User: The target is a DUF1876 domain-containing protein from Streptomycetaceae. Its site combines a surface of beta strands with a neighbouring stretch of helix, and the binder is an antibody Fv.

Target sequence: MPRTGEWSVRLYLFEEDRTTKARMVLDTGTASLTGHGSAQCRPEDVDVPEIGDELAGSRAMSDLAAQLMKTAYDDLDGVRASAHGRRRESDRPLGHPVT

Starting Fv: VH: EVQLVESGGGLVQPGGSLRLSCAASGFTNSFYTMHWVRQAPGKGLEWVASIYVNLGDTYYADSVKGRFTISADTSKNTAYLQMNSLRAEDTAVYYCARSEGNGFIKYWGQGTLVTVSS VL: DIQMTQSPSSLSASVGDRVTITCRASQSIVEFLAWYQQKPGKAPKLLIYSASNLQSGVPSRFSGSRSGTDFTLTISSLQPEDFATYYCQQNLFFKLTFGQGTKVEIK

Predicted starting complex, target first:
């Protein structure tokens, strides 16, 4: 049978003084990761808040994706160490079996 | 074992400068924020500065903005706090602290004392 | 800037008592709040993150809750080792703010 999972992601945007800051929180039920992003309107540009939101949000998503990728590779290394029977801290791999 | 160790505290006269260091060991996550949090004798905790090392973003408390500079050298696993134009009210134990993953500070050093007096 | 108003500033209680400490944020911080314990001469220790999540290794007698901008730390049955000062800390942006602290003394 196929498995389904659900993760929650929330993006928070804050604008001040031609700067937009973004915080993106991923909750997987077993882990919580925070992505960061910012955008500053240059002095020579027209300040359009929606563009700052898009840039800062996009950057927070990219930062979060990089963190999630790192987490996945760290978990994979743990599984490979256990499978080879080499000395390691007695631990089960994170996540569920994939069918 | 993970560890944060502060150094560089000491006695300095008002208007002087001091540089604190925070050496990190045993950490494996390259996505982290370093913080400096201070505590004056008999007082509460006060956040001073933060740096998100992945993007280089820095943040300062209003009380230190323009006088203090936080930086990091990720190749040396070390964060720094350059403190200029020191005042008596900057006298405190300065903690190095670190947050990862969920964004909340989990790791703390044992602190280094900075005393600013004539 | 976001201010955290913590109360009470101090309290005395007996072993076995239920203790509650409150923090109020000056504006919405959603769930971006942590609780720390600090014993004399030591660095703070994280107890609760994201308002209600118990940090690994922290006894289950500690719990956190949120109602709007009001946050509560509860110790369900106070133990002698819980003598400490407790701080809330908001973490909505990277400009962090601590509450003033609550000193818990055990009779």
């Amino acid at each position: 049978m196929p498995r389904t999972g659900e993760w929650s992601v929330r993006l928070y945007l804050f604008e001040e003084d031609r700067t937009t800051k973004a915080r993106m929180v991923l909750d997987t039920g077993t882990a919580s990761l925070t992505g960061h992003g910012s955008a500053q309107c240059r002095p020579e540009d027209v300040d359009v808040p929606e563009i700052g939101d898009e840039l800062a949000g996009s950057r927070a998503m990219s930062d979060l994706a990089a963190q999630l990728m790192k987490t996945a590779y760290d978990d994979l290394d743990g599984v490979r160490a256990s499978a080879h029977g080499r000395r390691r801290e007695s631990d089960r791999p994170l996540g569920h079996p994939v069918t | 074992e993970v560890q944060l160790v502060e150094s560089g505290g000491g006695l300095v006269q008002p208007g002087g400068s001091l540089r604190l260091s925070c050496a990190a060991s045993g950490f494996t996550n390259s996505f982290y924020t370093m913080h400096w949090v201070r505590q004056a004798p008999g007082k509460g905790l006060e956040w001073v500065a933060s740096i998100y090392v992945n993007l280089g973003d820095t943040y300062y408390a209003d009380s230190v903005k323009g006088r203090f500079t936080i930086s990091a050298d990720t190749s040396k696993n070390t964060a720094y706090l350059q403190m200029n134009s020191l005042r008596a009210e900057d006298t405190a134990v300065y903690y190095c602290a670190r947050s990862e993953g969920n964004g909340f500070i989990k790791y703390w050093g044992q602190g280094t004392l900075v005393t600013v007096s004539s | 800037d976001i201010q955290m108003t913590q109360s009470p500033s101090s309290l005395s209680a007996s072993v076995g008592d239920r203790v509650t400490i409150t923090c109020r944020a000056s504006q919405s911080i959603v769930e971006f709040l942590a609780w720390y314990q600090q014993k004399p001469g030591k660095a703070p220790k994280l107890l609760i993150y994201s308002a209600s999540n118990l940090q690994s290794g922290v006894p289950s007698r500690f719990s956190g809750s949120r109602s709007g901008t009001d946050f509560t730390l509860t110790i369900s049955s106070l133990q002698p080792e819980d003598f400490a000062t407790y701080y809330c800390q908001q973490n909505l942006f990277f400009k962090l703010t601590f509450g003033q602290g609550t000193k818990v003394e055990i009779k």

How do they meet?

Model: Every structure and outcome here is a model's prediction, plausible but untested by experiment. Numbering is sequential along each chain. Binder residues carry HC or LC for heavy or light chain, and unlabelled residues are the target's.

HC Phe31 lies against Ala66, Gln67 and Lys70 on the helix, while HC Tyr52 spans helix and strand. CDR-H3 pairs its backbone with Ser32 and Thr34. The light chain covers Tyr12, Phe14, Arg23 and Val25, and LC Glu31 forms a salt bridge with Arg10.

User: In which direction does HC Y52S push predicted binding?

Model: Downward. In CDR-H2, HC Tyr52 rests against His36 and Asp63 and hydrogen-bonds to Asp63 and Gln67. Serine, probably too short, makes no lasting contact. The binder shifts, and HC Leu55 and HC Tyr59 lose His36 and Lys21, respectively.

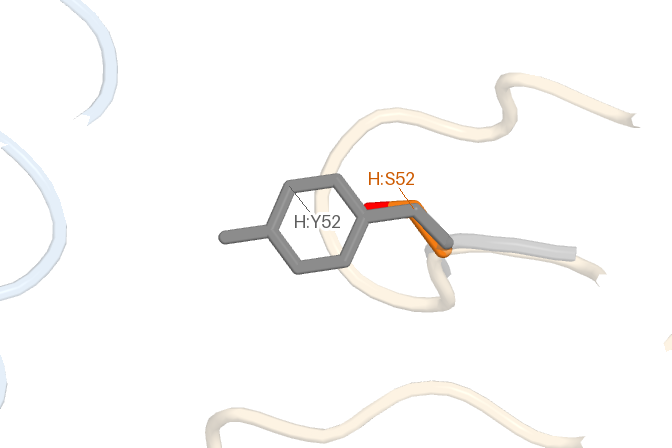
HC Y52S, with the old binder overlaid on the new pose, the old side chain gray and the new orange; target residues, blue elsewhere, are too distant to draw. Only one of the repeated predictions is pictured each time, with dashes for its possible hydrogen bonds; only those that persist from model to model count as bonds in the text.

User: Is modelled binding preserved, improved, or reduced following HC Y52L?

Model: Reduced. Leucine still touches His36 but gives up Asp63 and Gln67, suggesting that hydrophobic bulk cannot replace a ring bearing a hydroxyl.

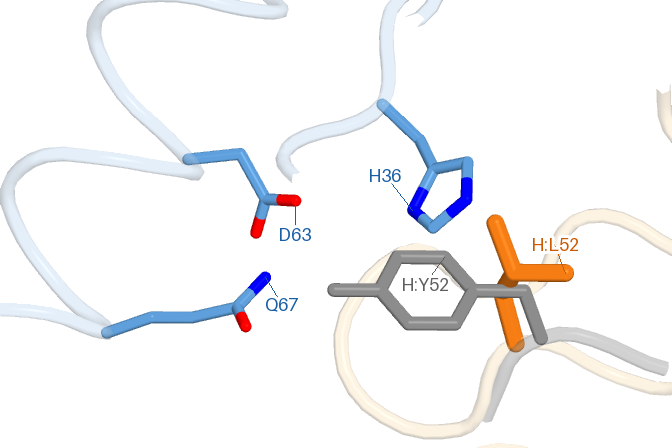
HC Y52L with target His36, Asp63 and Gln67.

User: In what direction, if any, would HC Y52Q move computed binding?

Model: Sharply downward. Glutamine can form hydrogen bonds but lacks tyrosine's ring. The variant has no reliable placement on the target, so its contacts cannot be read.

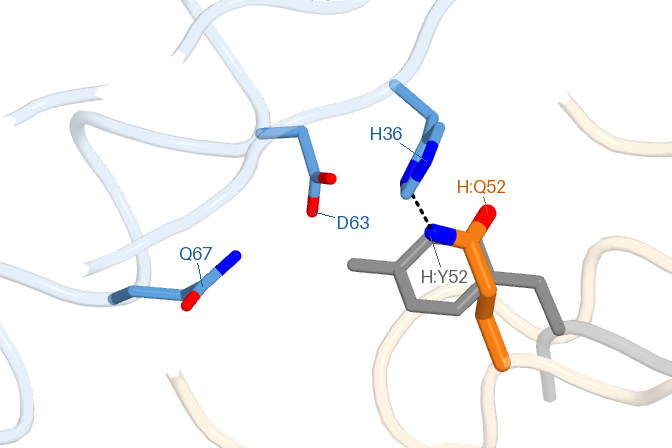
HC Y52Q with target His36, Asp63 and Gln67.

User: Relative to the incumbent, still the starting design, would HC F31N/Y52F/G103P be expected to raise or lower binding?

Model: Lower it greatly, most likely. It removes the ring lying on the helix and the hydroxyl of HC Tyr52, and puts a rigid proline into CDR-H3 near Arg23 and Thr34. No trustworthy complex emerges, and no single substitution can be blamed.

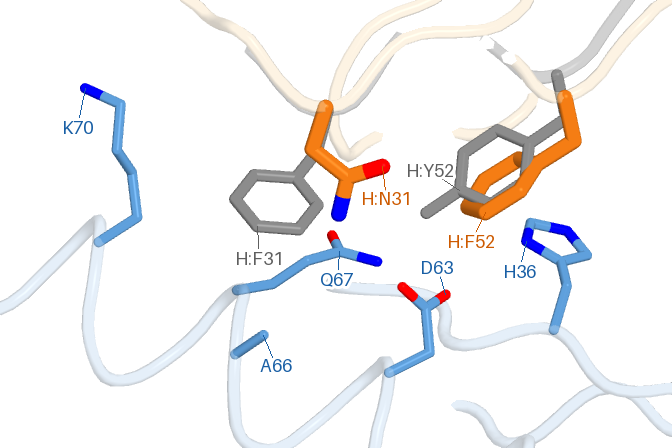
HC F31N/Y52F with target His36, Asp63, Ala66, Gln67 and Lys70.

User: Which way does HC G101V push predicted binding?

Model: Downward. Valine keeps this CDR-H3 glycine's backbone hydrogen bond with Thr34 and adds contact with Leu33, so the contacts do not explain the decline.

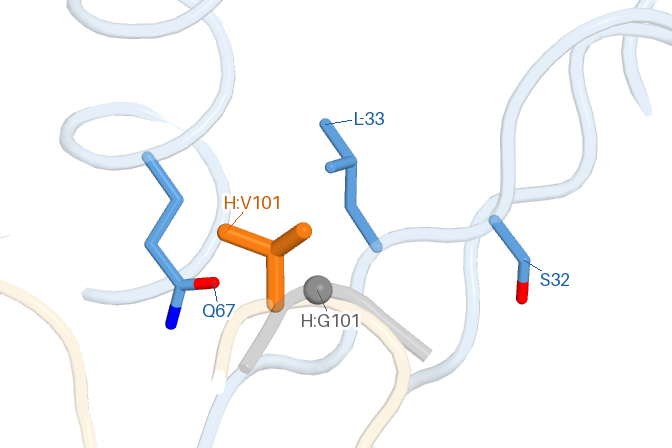
HC G101V with target Ser32, Leu33 and Gln67.

User: Is binding predicted to be preserved, improved, or reduced after HC G103L?

Model: Improved. Glycine only grazes Arg23 and Thr34, whereas leucine settles against Arg23, whose long side chain plausibly offers it a nonpolar surface. The backbone of LC Leu92 also gains a hydrogen bond to Arg23, though HC Asn102 loses its backbone pairing with Ser32. This variant becomes the incumbent.

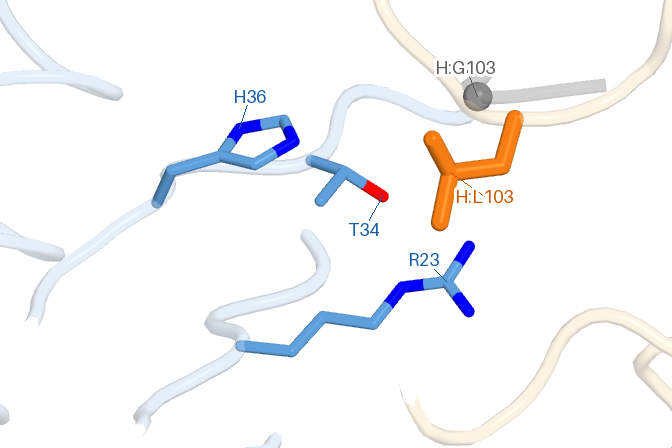
HC G103L with target Arg23, Thr34 and His36.

User: In what direction, if any, would LC F93Y move modelled binding?

Model: No clear direction; it stays about the same. Either ring in this CDR-L3 position contacts Phe14. Tyrosine adds a hydrogen bond to Glu16 and LC Leu92 reaches Phe14, but LC Phe94 loses His36, perhaps cancelling the gains. The substitution is not kept.

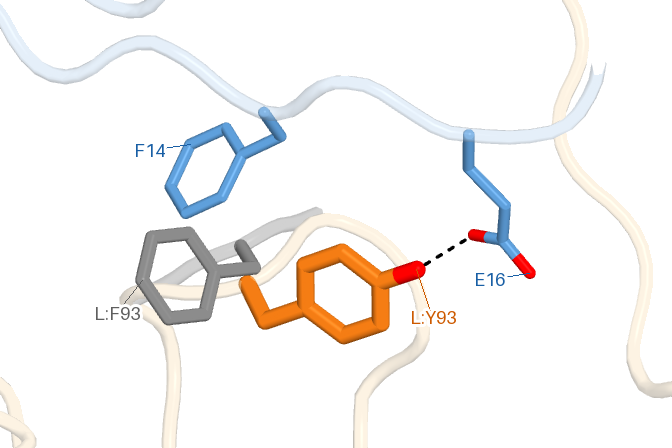
LC F93Y with target Phe14 and Glu16.

User: Against the incumbent, would LC F32L be expected to raise or lower binding?

Model: Lower it, most likely. The CDR-L1 phenylalanine spans Tyr12, Arg23 and Val25, while leucine reaches only Val25. The binder moves, and LC Asn91 loses its hydrogen bond to Arg23. A broad ring seems better suited to this strand surface.

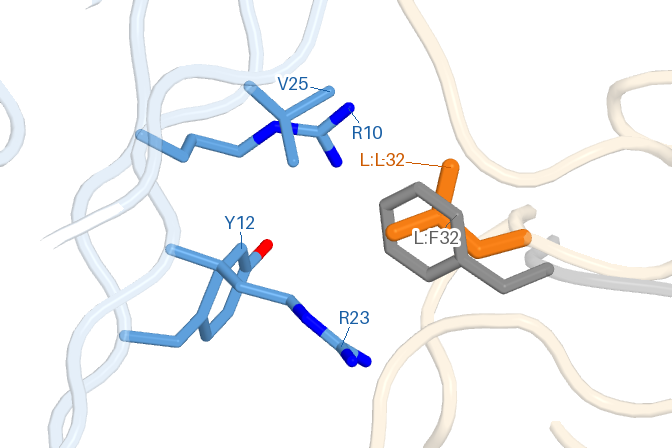
LC F32L with target Arg10, Tyr12, Arg23 and Val25.

User: In which direction does HC N54R push computed binding?

Model: Upward. The CDR-H2 asparagine hardly reaches Asp63, but the longer, positively charged arginine forms a salt bridge with it. Another appears between HC Lys65 and Asp17. Charge pairing probably accounts for the gain, and the incumbent now carries HC N54R/G103L.

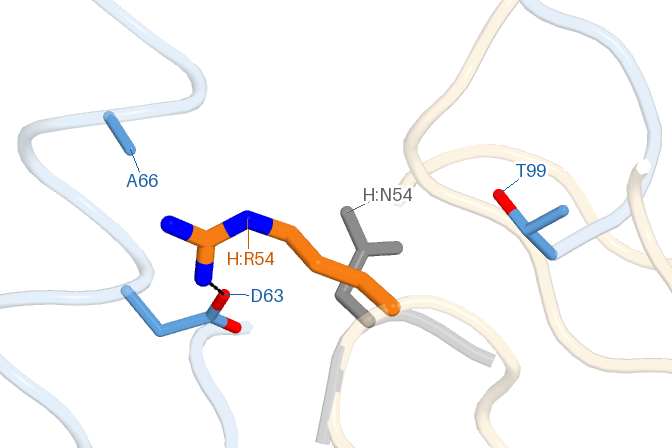
HC N54R with target Asp63, Ala66 and Thr99.

User: Is predicted binding preserved, improved, or reduced following HC F27L/T33I with LC F94I?

Model: Reduced. LC Phe94 nestles among Phe14, Lys21, Ala22, Arg23 and His36, whereas isoleucine makes only a backbone hydrogen bond to Lys21. In CDR-H1, HC position 27 still has no stable contact and HC position 33 still just brushes His36. The binder shifts, and HC Leu55 loses His36 and Asp63. The missing light-chain ring is a plausible cause, but it is not tested alone.

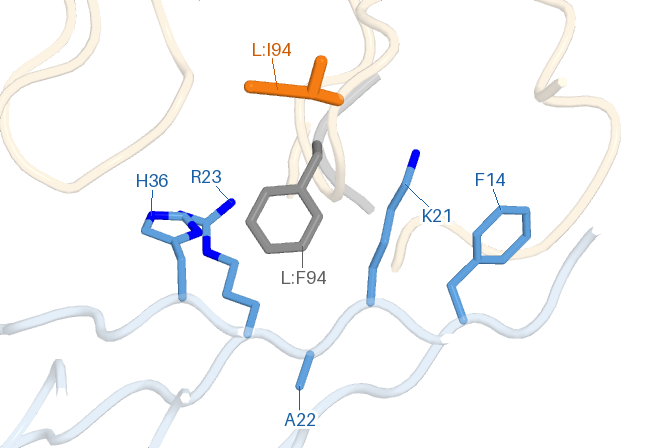
LC F94I with target Phe14, Lys21, Ala22, Arg23 and His36.

User: On the present incumbent, which way, if any, would LC F93Y move modelled binding?

Model: Downward. Tyrosine again keeps Phe14 and bonds to Glu16, but now HC Leu55 loses His36 and the bridge from HC Lys65 to Asp17 breaks. Those losses may outweigh the added bond and some new packing elsewhere.

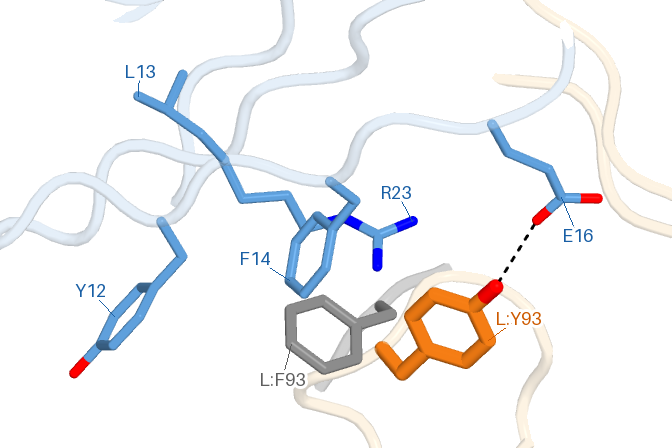
LC F93Y with target Tyr12, Phe14, Glu16 and Arg23.

User: Would HC T28N/L55K with LC S50H be expected to raise or lower binding relative to the incumbent?

Model: Lower it substantially, most likely. HC Leu55 lies against His36 and Asp63; lysine keeps Asp63 but trades packing on His36 for a hydrogen bond to its backbone. HC position 28 loses a faint touch on Lys70, and LC position 50 has no stable contact either way. The binder shifts, separating HC Tyr59 from Lys21 and HC Lys65 from Asp17. Each substitution's share is unknown.

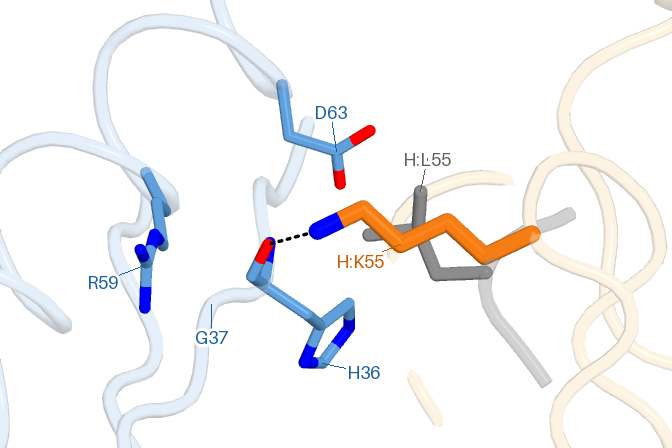
HC L55K with target His36, Gly37, Arg59 and Asp63.

User: In which direction does LC L92W push predicted binding?

Model: Downward. Like leucine, tryptophan contacts Tyr12 and hydrogen-bonds to Arg23 through its own backbone. CDR-H3 even gains contacts with Thr34, so the interface offers no clear explanation.

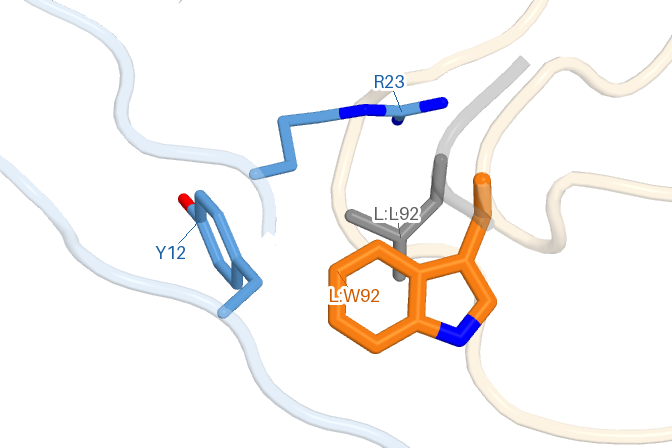
LC L92W with target Tyr12 and Arg23.

User: Is computed binding preserved, improved, or reduced following LC L92N?

Model: Reduced. Asparagine loses Tyr12 and the backbone bond, merely skimming Arg23. Salt bridges from HC Lys65 to Asp17 and LC Lys95 to Glu16 also disappear. Taken with tryptophan, this suggests a preference for a medium-sized hydrophobic side chain.

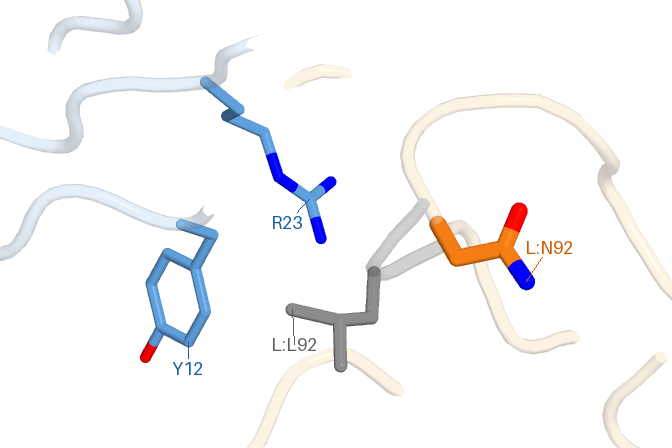
LC L92N with target Tyr12 and Arg23.

User: In what direction, if any, would HC F31W with LC V30D/F94Y move predicted binding?

Model: Upward. HC Trp31 keeps phenylalanine's contacts with Ala66, Gln67 and Lys70 and adds hydrogen bonding to Asp63 and its backbone. LC Asp30 hydrogen-bonds to Tyr12, which valine only rests against. LC Tyr94 still lies on Phe14, Lys21 and His36, and bonds to His36 and the backbone of Ala22.

The binder resettles: the backbone bond of HC Gly101 moves from Thr34 to His36, HC Leu55 leaves His36, and LC Phe32 leaves Arg23. Adding polar groups while keeping the rings may be what helps, though no substitution can be credited alone. All are carried forward.

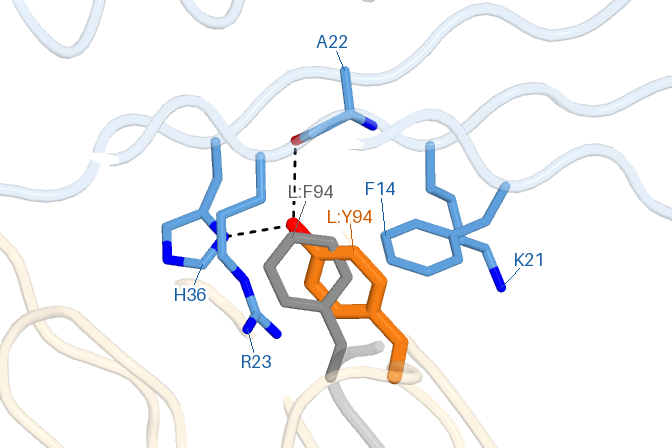
LC F94Y with target Phe14, Lys21, Ala22, Arg23 and His36.

User: Which design is best overall?

Model: The one carrying HC F31W/N54R/G103L and LC V30D/F94Y, which is predicted to bind far better than the start.

Its sequence: VH: EVQLVESGGGLVQPGGSLRLSCAASGFTNSWYTMHWVRQAPGKGLEWVASIYVRLGDTYYADSVKGRFTISADTSKNTAYLQMNSLRAEDTAVYYCARSEGNLFIKYWGQGTLVTVSS VL: DIQMTQSPSSLSASVGDRVTITCRASQSIDEFLAWYQQKPGKAPKLLIYSASNLQSGVPSRFSGSRSGTDFTLTISSLQPEDFATYYCQQNLFYKLTFGQGTKVEIK

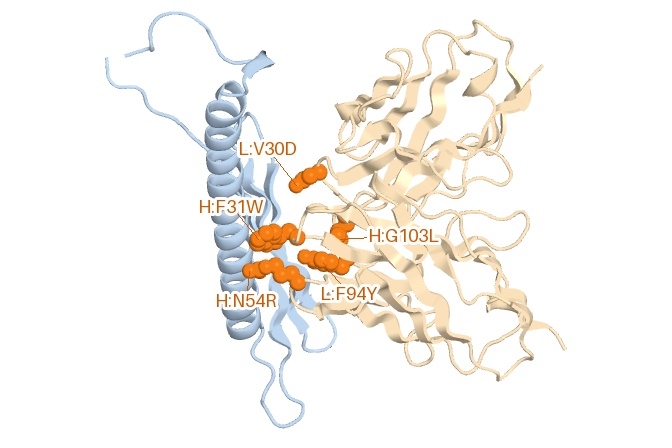
The whole final complex, with the target pale blue, the binder pale orange and side chains that differ from the start as orange spheres.

User: What does this target want from a binder?

Model: At the helix, the predictions favor surrounding Asp63 with tyrosine at HC 52 and positively charged arginine at HC 54. On the strands, they favor leucine at HC 103 against Arg23, an aromatic ring at LC 32 across Tyr12 and Val25, and leucine at LC 92. Hydrogen-bonding aromatics at HC 31 and LC 94, with aspartate at LC 30, are supported only as a set.

They argue against replacing the rings at HC 52 and LC 32 with nonaromatic side chains, putting valine in place of HC Gly101, or making LC 92 bulky or polar. An extra contact is not enough by itself: tyrosine at LC 93 gains a hydrogen bond yet at best matches phenylalanine in predicted binding.